User: The surface to be covered lies on an RNA-binding S4 domain-containing protein, where strands from both ends of the sequence meet part of a helix and nearby loops. The binder is a nanobody.

Target: MEKIYLRDDYIKLGQALKAAGLVESGVDAKFVIQDGLVKVNGQIEMQRGKKLHHGDILEFEGNQIEIVSGS

Starting design: AVQLQASGGGFVQPGGSLRLSCAASGFTVSTYSMGWFRQAPGKEREFVSAIIAQPLITYYADSVKGRFTISRDNSKNTVYLQMNSLRAEDTATYYCARDDDDLNVFVVKKGGKYVWGQGTQVTVSS

Structure prediction before any mutation:
């Protein structure tokens, strides 16, 4: 499974999409999120500012990415 | 020119140890998240370990936790991978990588954007 290893204990959903290369900008992240195209832990997430923590899984366009933070 | 030079590979018996070095030039190693990947013949390149630029936070693949340690020496602009309790399945070409993401994370995905070093061969065989 693809992963993002964090500096902090969370990353916002829009930032995670950009970091994973799934969108090119924060504006693009806003549009795909507000169109209901992104899931977090199997549920559609509509907020670009949603905080993702260790173990959360985002899904977009057939990609699944697990968020990993230090313990 | 940005370059990464991995070295320190070799032949070792199971249970042995090796220390890999990844010397960086053209950038300051402490300003990027850095990592190690490995690739066995006929397999895809897989994540081994990462070190976040700041603060100093380390991550490991489950298969190497407790046996491998990533570290960074900023005065030598070098990242290391200390490999202990080596097993036959650790046999691979090891590559160091700089994550080109400006969010100060280390992303592991197919098609990820990295600056790659040349590989160094590690062979674990009795």

What does that surface offer?

Reply: The target's early strand and its flanking loops run from E2 to R7, with charged residues on either side of I4, Y5 and L6. The helix adds Q15 and the small A19 and A20, and the far end of the chain supplies I65 and V68 to G70. Numbering is sequential along each chain, with no antibody scheme. All structures and outcomes here are computed from models of the interface, and none is measured.

User: Would the nanobody bind better or worse with Y59→W, in CDR2?

Reply: Worse, by prediction. Neither version settles into a reliable pose, so contacts cannot explain why the larger ring does less well. The start remains the working design.

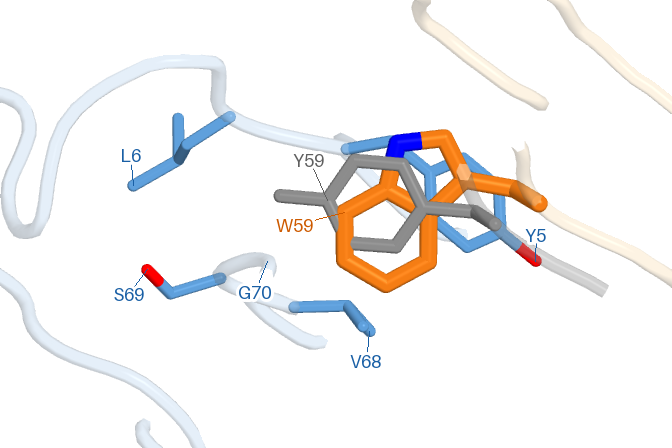
Y59→W near target Y5, L6 and V68 to G70, with the old side chain gray, the new one orange and target residues blue. Only one of the repeated predictions is pictured each time, with dashes for its possible hydrogen bonds; only those that persist from model to model count as bonds in the text.

User: Is the K109→S variant, in CDR3, a weaker or stronger partner?

Reply: Stronger, the prediction suggests. With lysine the nanobody has no dependable placement, whereas serine rests against target E2 and hydrogen-bonds to the backbone of target A20. A short hydroxyl side chain may fit where a long, charged one cannot. K109→S enters the working design.

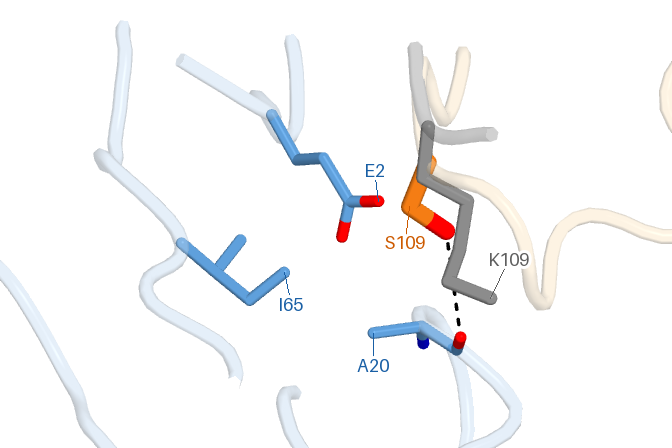
K109→S beside target E2, A20 and I65.

User: Where does V107→I, also in CDR3, land relative to the working design?

Reply: Far below it in the predictions. Valine sits against target I4 and A19, and with isoleucine the pose becomes uncertain. This hydrophobic spot may lack room for another carbon, so valine stays.

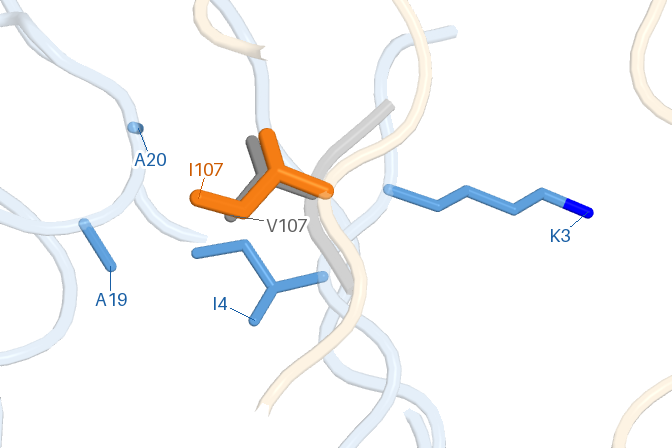
V107→I with target K3, I4, A19 and A20.

User: Is binding increased, decreased or unchanged by F106→N, next door?

Reply: Predicted binding is sharply decreased. The backbone of F106 hydrogen-bonds to that of target Y5, while the variant cannot be placed reliably. Asparagine has the same backbone groups, so that bond alone does not explain the loss.

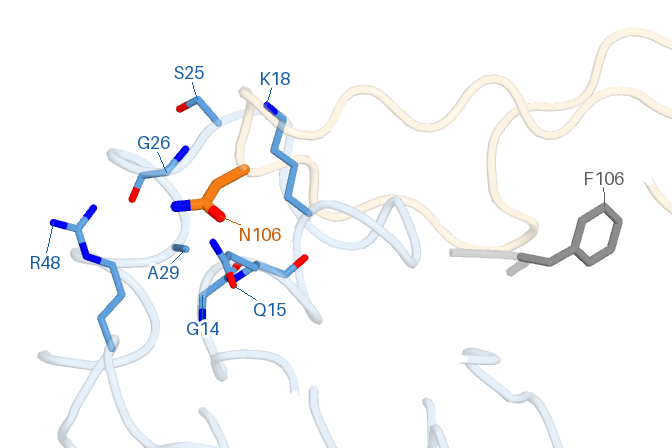
F106→N laid onto the earlier design's pose, with target residues including Q15, K18 and R48.

User: With F106→Y, would the complex be more or less stable?

Reply: Much less stable, as modelled. Tyrosine keeps the ring and adds only a hydroxyl, yet the arrangement pairing this position with target Y5 gives way to an uncertain one. Being aromatic is apparently not enough.

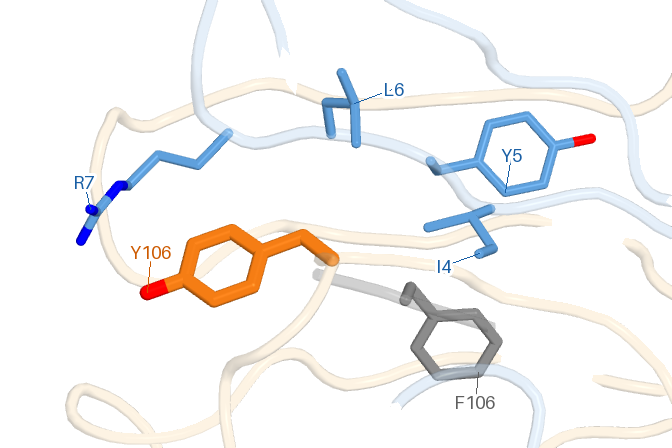
F106→Y superimposed on the earlier design's pose, with target I4 to R7.

User: Does F106→M reduce affinity?

Reply: Yes, predicted affinity falls steeply. Methionine is hydrophobic but flexible, and no trustworthy pose replaces the one paired with target Y5. Perhaps the rigid, nonpolar phenyl ring helps hold CDR3 in shape. The working design keeps F106.

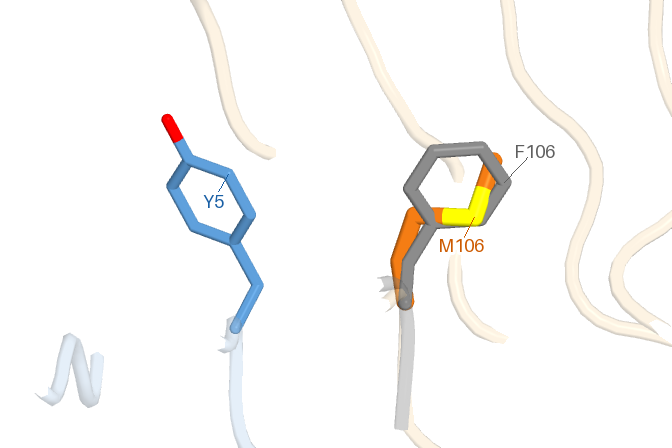
F106→M next to target Y5.

User: Would G112→A, further along CDR3, bind better or worse?

Reply: Far better, according to the prediction. Glycine and alanine both only graze target A20, although binder S109 now also nestles against that residue. Direct contact hardly accounts for so large a gain, and alanine may instead steady the loop by limiting backbone freedom. G112→A joins K109→S in the working design.

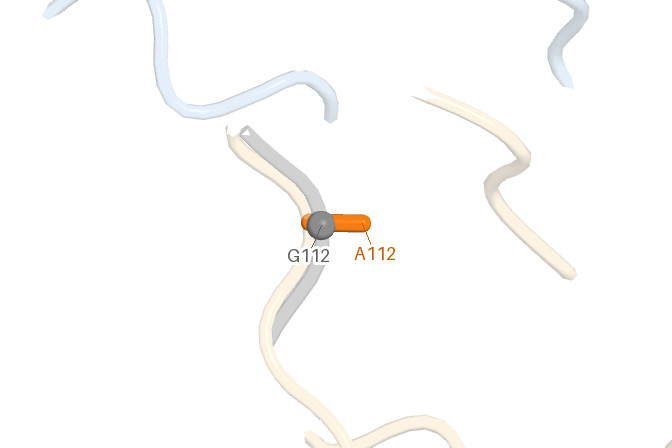
G112→A, with no target residue near enough to draw.

User: On that background, is the F106→M variant a weaker or stronger partner?

Reply: Much weaker, it appears from the model. Phenylalanine still pairs its backbone with target Y5, and methionine again leaves the placement unresolved. Whatever A112 contributes does not make up for losing the ring.

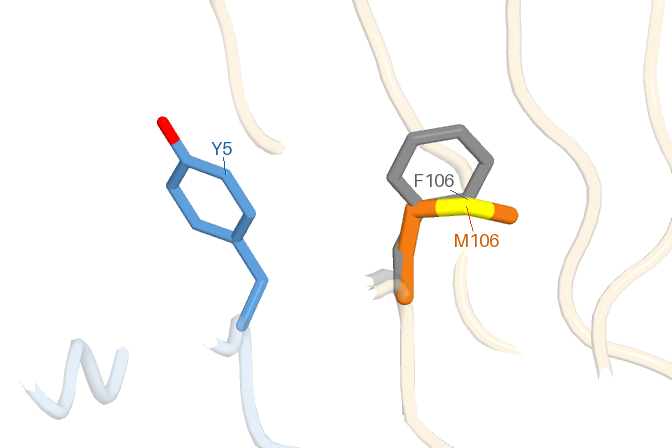
F106→M shown with target Y5.

User: Where does V107→T land?

Reply: About on par in the predictions. Threonine retains valine's contacts with target I4 and A19 and also reaches A20. It is close to valine in size and branching, so, together with the isoleucine trial, this suggests that shape matters more here than strict hydrophobicity. The working design keeps valine.

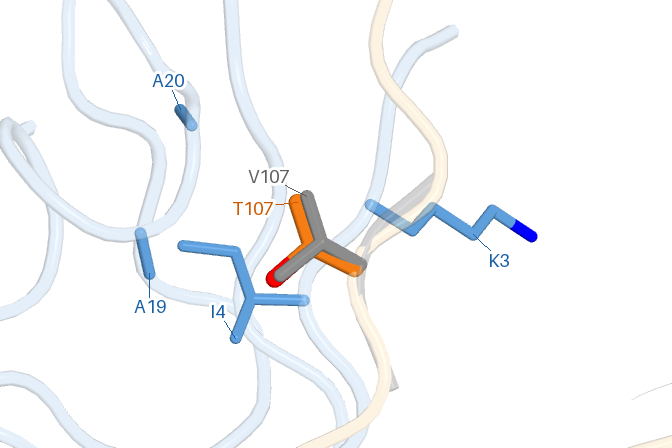
V107→T among target K3, I4, A19 and A20.

User: How would you classify the effect on binding of D102→E, in CDR3?

Reply: Essentially unchanged, as computed. Aspartate only brushes target K18, and glutamate makes no consistent target contact. Despite the opposite charges, that encounter probably contributes little. The edit is not carried forward.

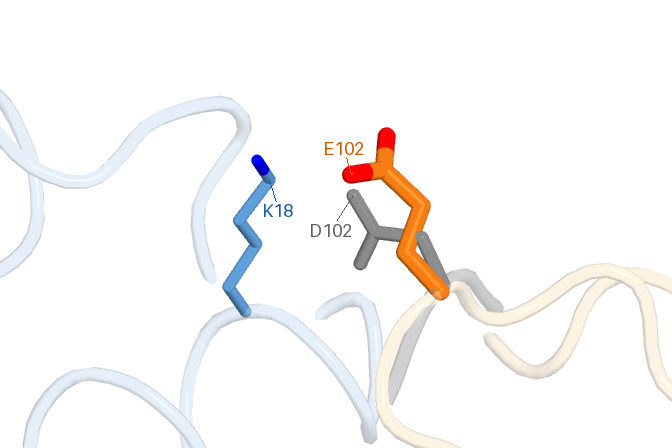
D102→E near target K18.

User: If S109→T went in, would the complex be more or less stable?

Reply: About equally stable, by prediction. Threonine preserves the contacts with target E2 and A20 and the hydrogen bond to the A20 backbone. It also touches target I65, without evident benefit, so serine stays.

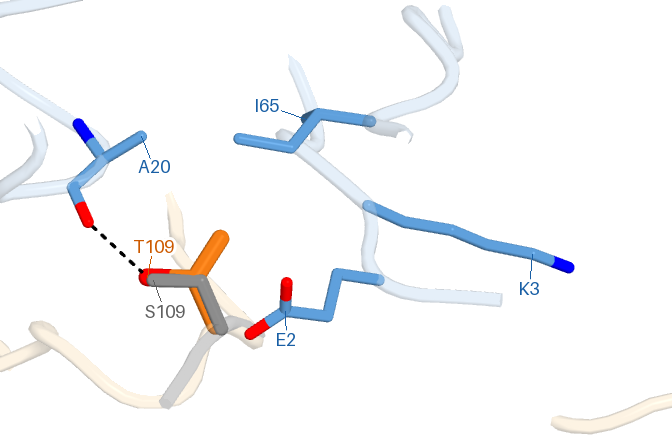
S109→T with target E2, K3, A20 and I65.

User: Does S109→I reduce affinity?

Reply: Yes, a large drop is predicted. Isoleucine lies against target E2, A20 and I65, as threonine does, but the hydrogen bond to the A20 backbone is gone. That comparison points to the hydroxyl as the useful feature, though extra bulk may also hurt. S109 is retained.

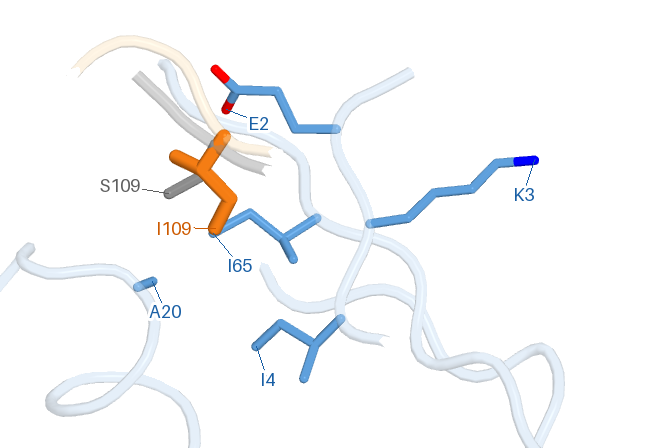
S109→I with target E2 to I4, A20 and I65.

User: Would Q54→N, in CDR2, bind better or worse?

Reply: Neither; predicted binding is about the same. Both amides merely skim target R7, so shortening the side chain probably has little to disturb. The working design is unchanged.

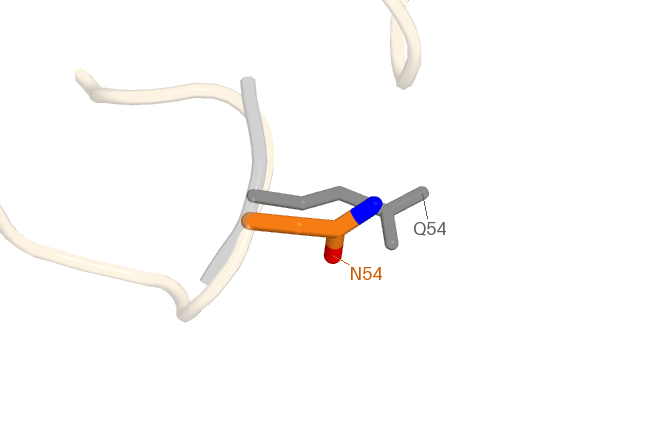
Q54→N, with no target residue within drawing range.

User: Is the Y59→L variant a weaker or stronger partner?

Reply: Far weaker, as modelled. In the working design, Y59 lies against target Y5, V68 and S69 and hydrogen-bonds to the backbones of target L6 and G70, bridging both ends of the chain. Leucine yields no convincing pose, plausibly because it lacks both the broad ring and the hydroxyl. Tyrosine stays.

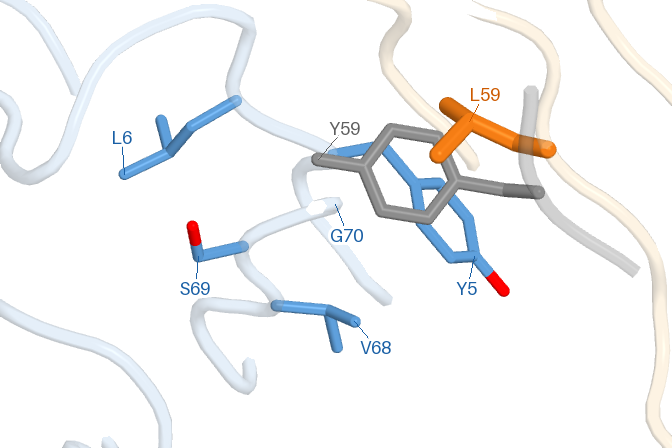
Y59→L beside target Y5, L6 and V68 to G70.

User: Where does K110→S, in CDR3, land?

Reply: Below the working design, by prediction. The backbone hydrogen bond to target E2 survives, but lysine's packing against that glutamate is exchanged for a further hydrogen bond. A long, positive side chain may suit this acidic neighbour better, and K110 is kept.

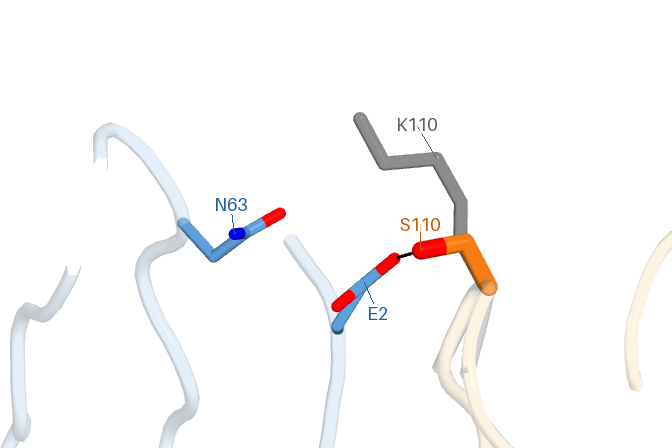
K110→S near target E2 and N63.

User: Is binding increased, decreased or unchanged by P55→S, in CDR2?

Reply: Increased, in the model. Serine leans on target R7 just as proline does, and the new contacts appear elsewhere: binder I52 meets target Y5, and binder N104 forms a backbone-to-backbone hydrogen bond with target R7. Releasing proline's constraint may let CDR2 and CDR3 settle closer to the target. P55→S joins the working design.

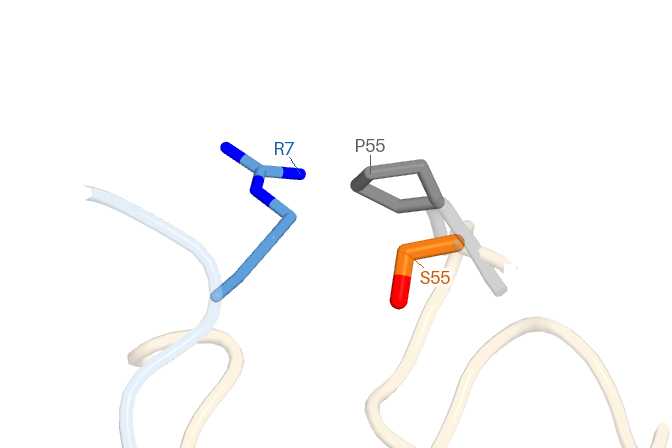
P55→S beside target R7.

User: With S55 in place, would F106→Y make the complex more or less stable?

Reply: Much less stable, the prediction says. This time the variant has a defined pose and keeps the backbone bond to target Y5, so the contacts leave the loss unexplained. The hydroxyl may be poorly accommodated where the ring sits. Phenylalanine stays.

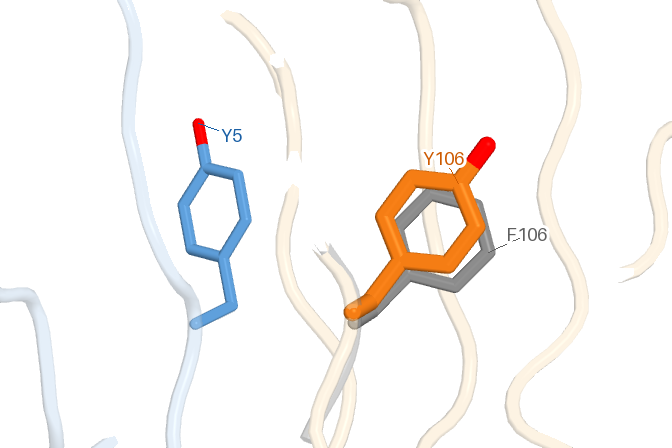
F106→Y next to target Y5.

User: Does V105→P, in CDR3, reduce affinity?

Reply: Yes, expected affinity decreases greatly. Proline still touches target I4 and L6, as valine does, but binder L103 loses its contact with target Q15, binder N104 its backbone bond to target R7, and binder S109 its packing on target A20. Proline restricts the backbone and lacks an amide hydrogen, so it probably distorts this extended stretch. Valine is kept.

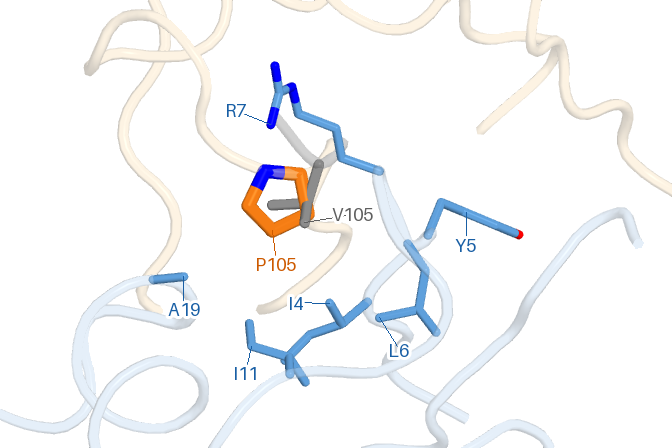
V105→P with target I4 to R7, I11 and A19.

User: Which design ranks highest overall?

Reply: The one carrying P55→S + K109→S + G112→A. It is predicted to bind far better than the start, and its interface is modelled with confidence.

Its sequence: AVQLQASGGGFVQPGGSLRLSCAASGFTVSTYSMGWFRQAPGKEREFVSAIIAQSLITYYADSVKGRFTISRDNSKNTVYLQMNSLRAEDTATYYCARDDDDLNVFVVSKGAKYVWGQGTQVTVSS

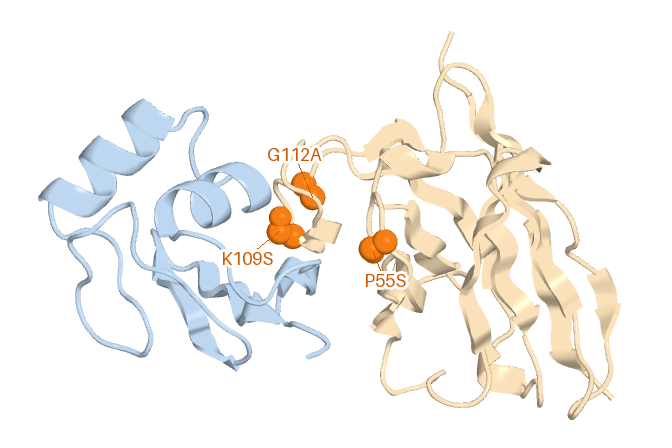
The whole final complex, with the target pale blue, the binder pale orange and side chains that differ from the start as orange spheres.

User: What does this target want from a binder?

Reply: The predictions favor a CDR3 that lies along the target's early strand, with the backbones of binder N104, F106 and V108 bonded to those of target R7, Y5 and K3, respectively. Along that stretch of the binder they favor valine at 105, phenylalanine at 106, a compact branched valine or threonine at 107, and a small hydroxyl side chain at 109 to reach the backbone of target A20. Lysine is preferred to serine at 110, beside target E2.

In CDR2 they favor tyrosine at 59, which combines packing with hydrogen bonds to the target backbone. Binder I52, S55 and I57 cover target R7, while framework F47 helps cover target Y5. Serine at binder position 55 and alanine at 112 seem to help indirectly, perhaps through loop shape, and conservative edits at 54 and 102 matter little.

In the binder, the predictions disfavor proline at 105, asparagine, methionine or tyrosine at 106, isoleucine at 107, lysine or isoleucine at 109, and leucine at 59. Tryptophan at 59 is also disfavored, though that comparison rests on uncertain poses.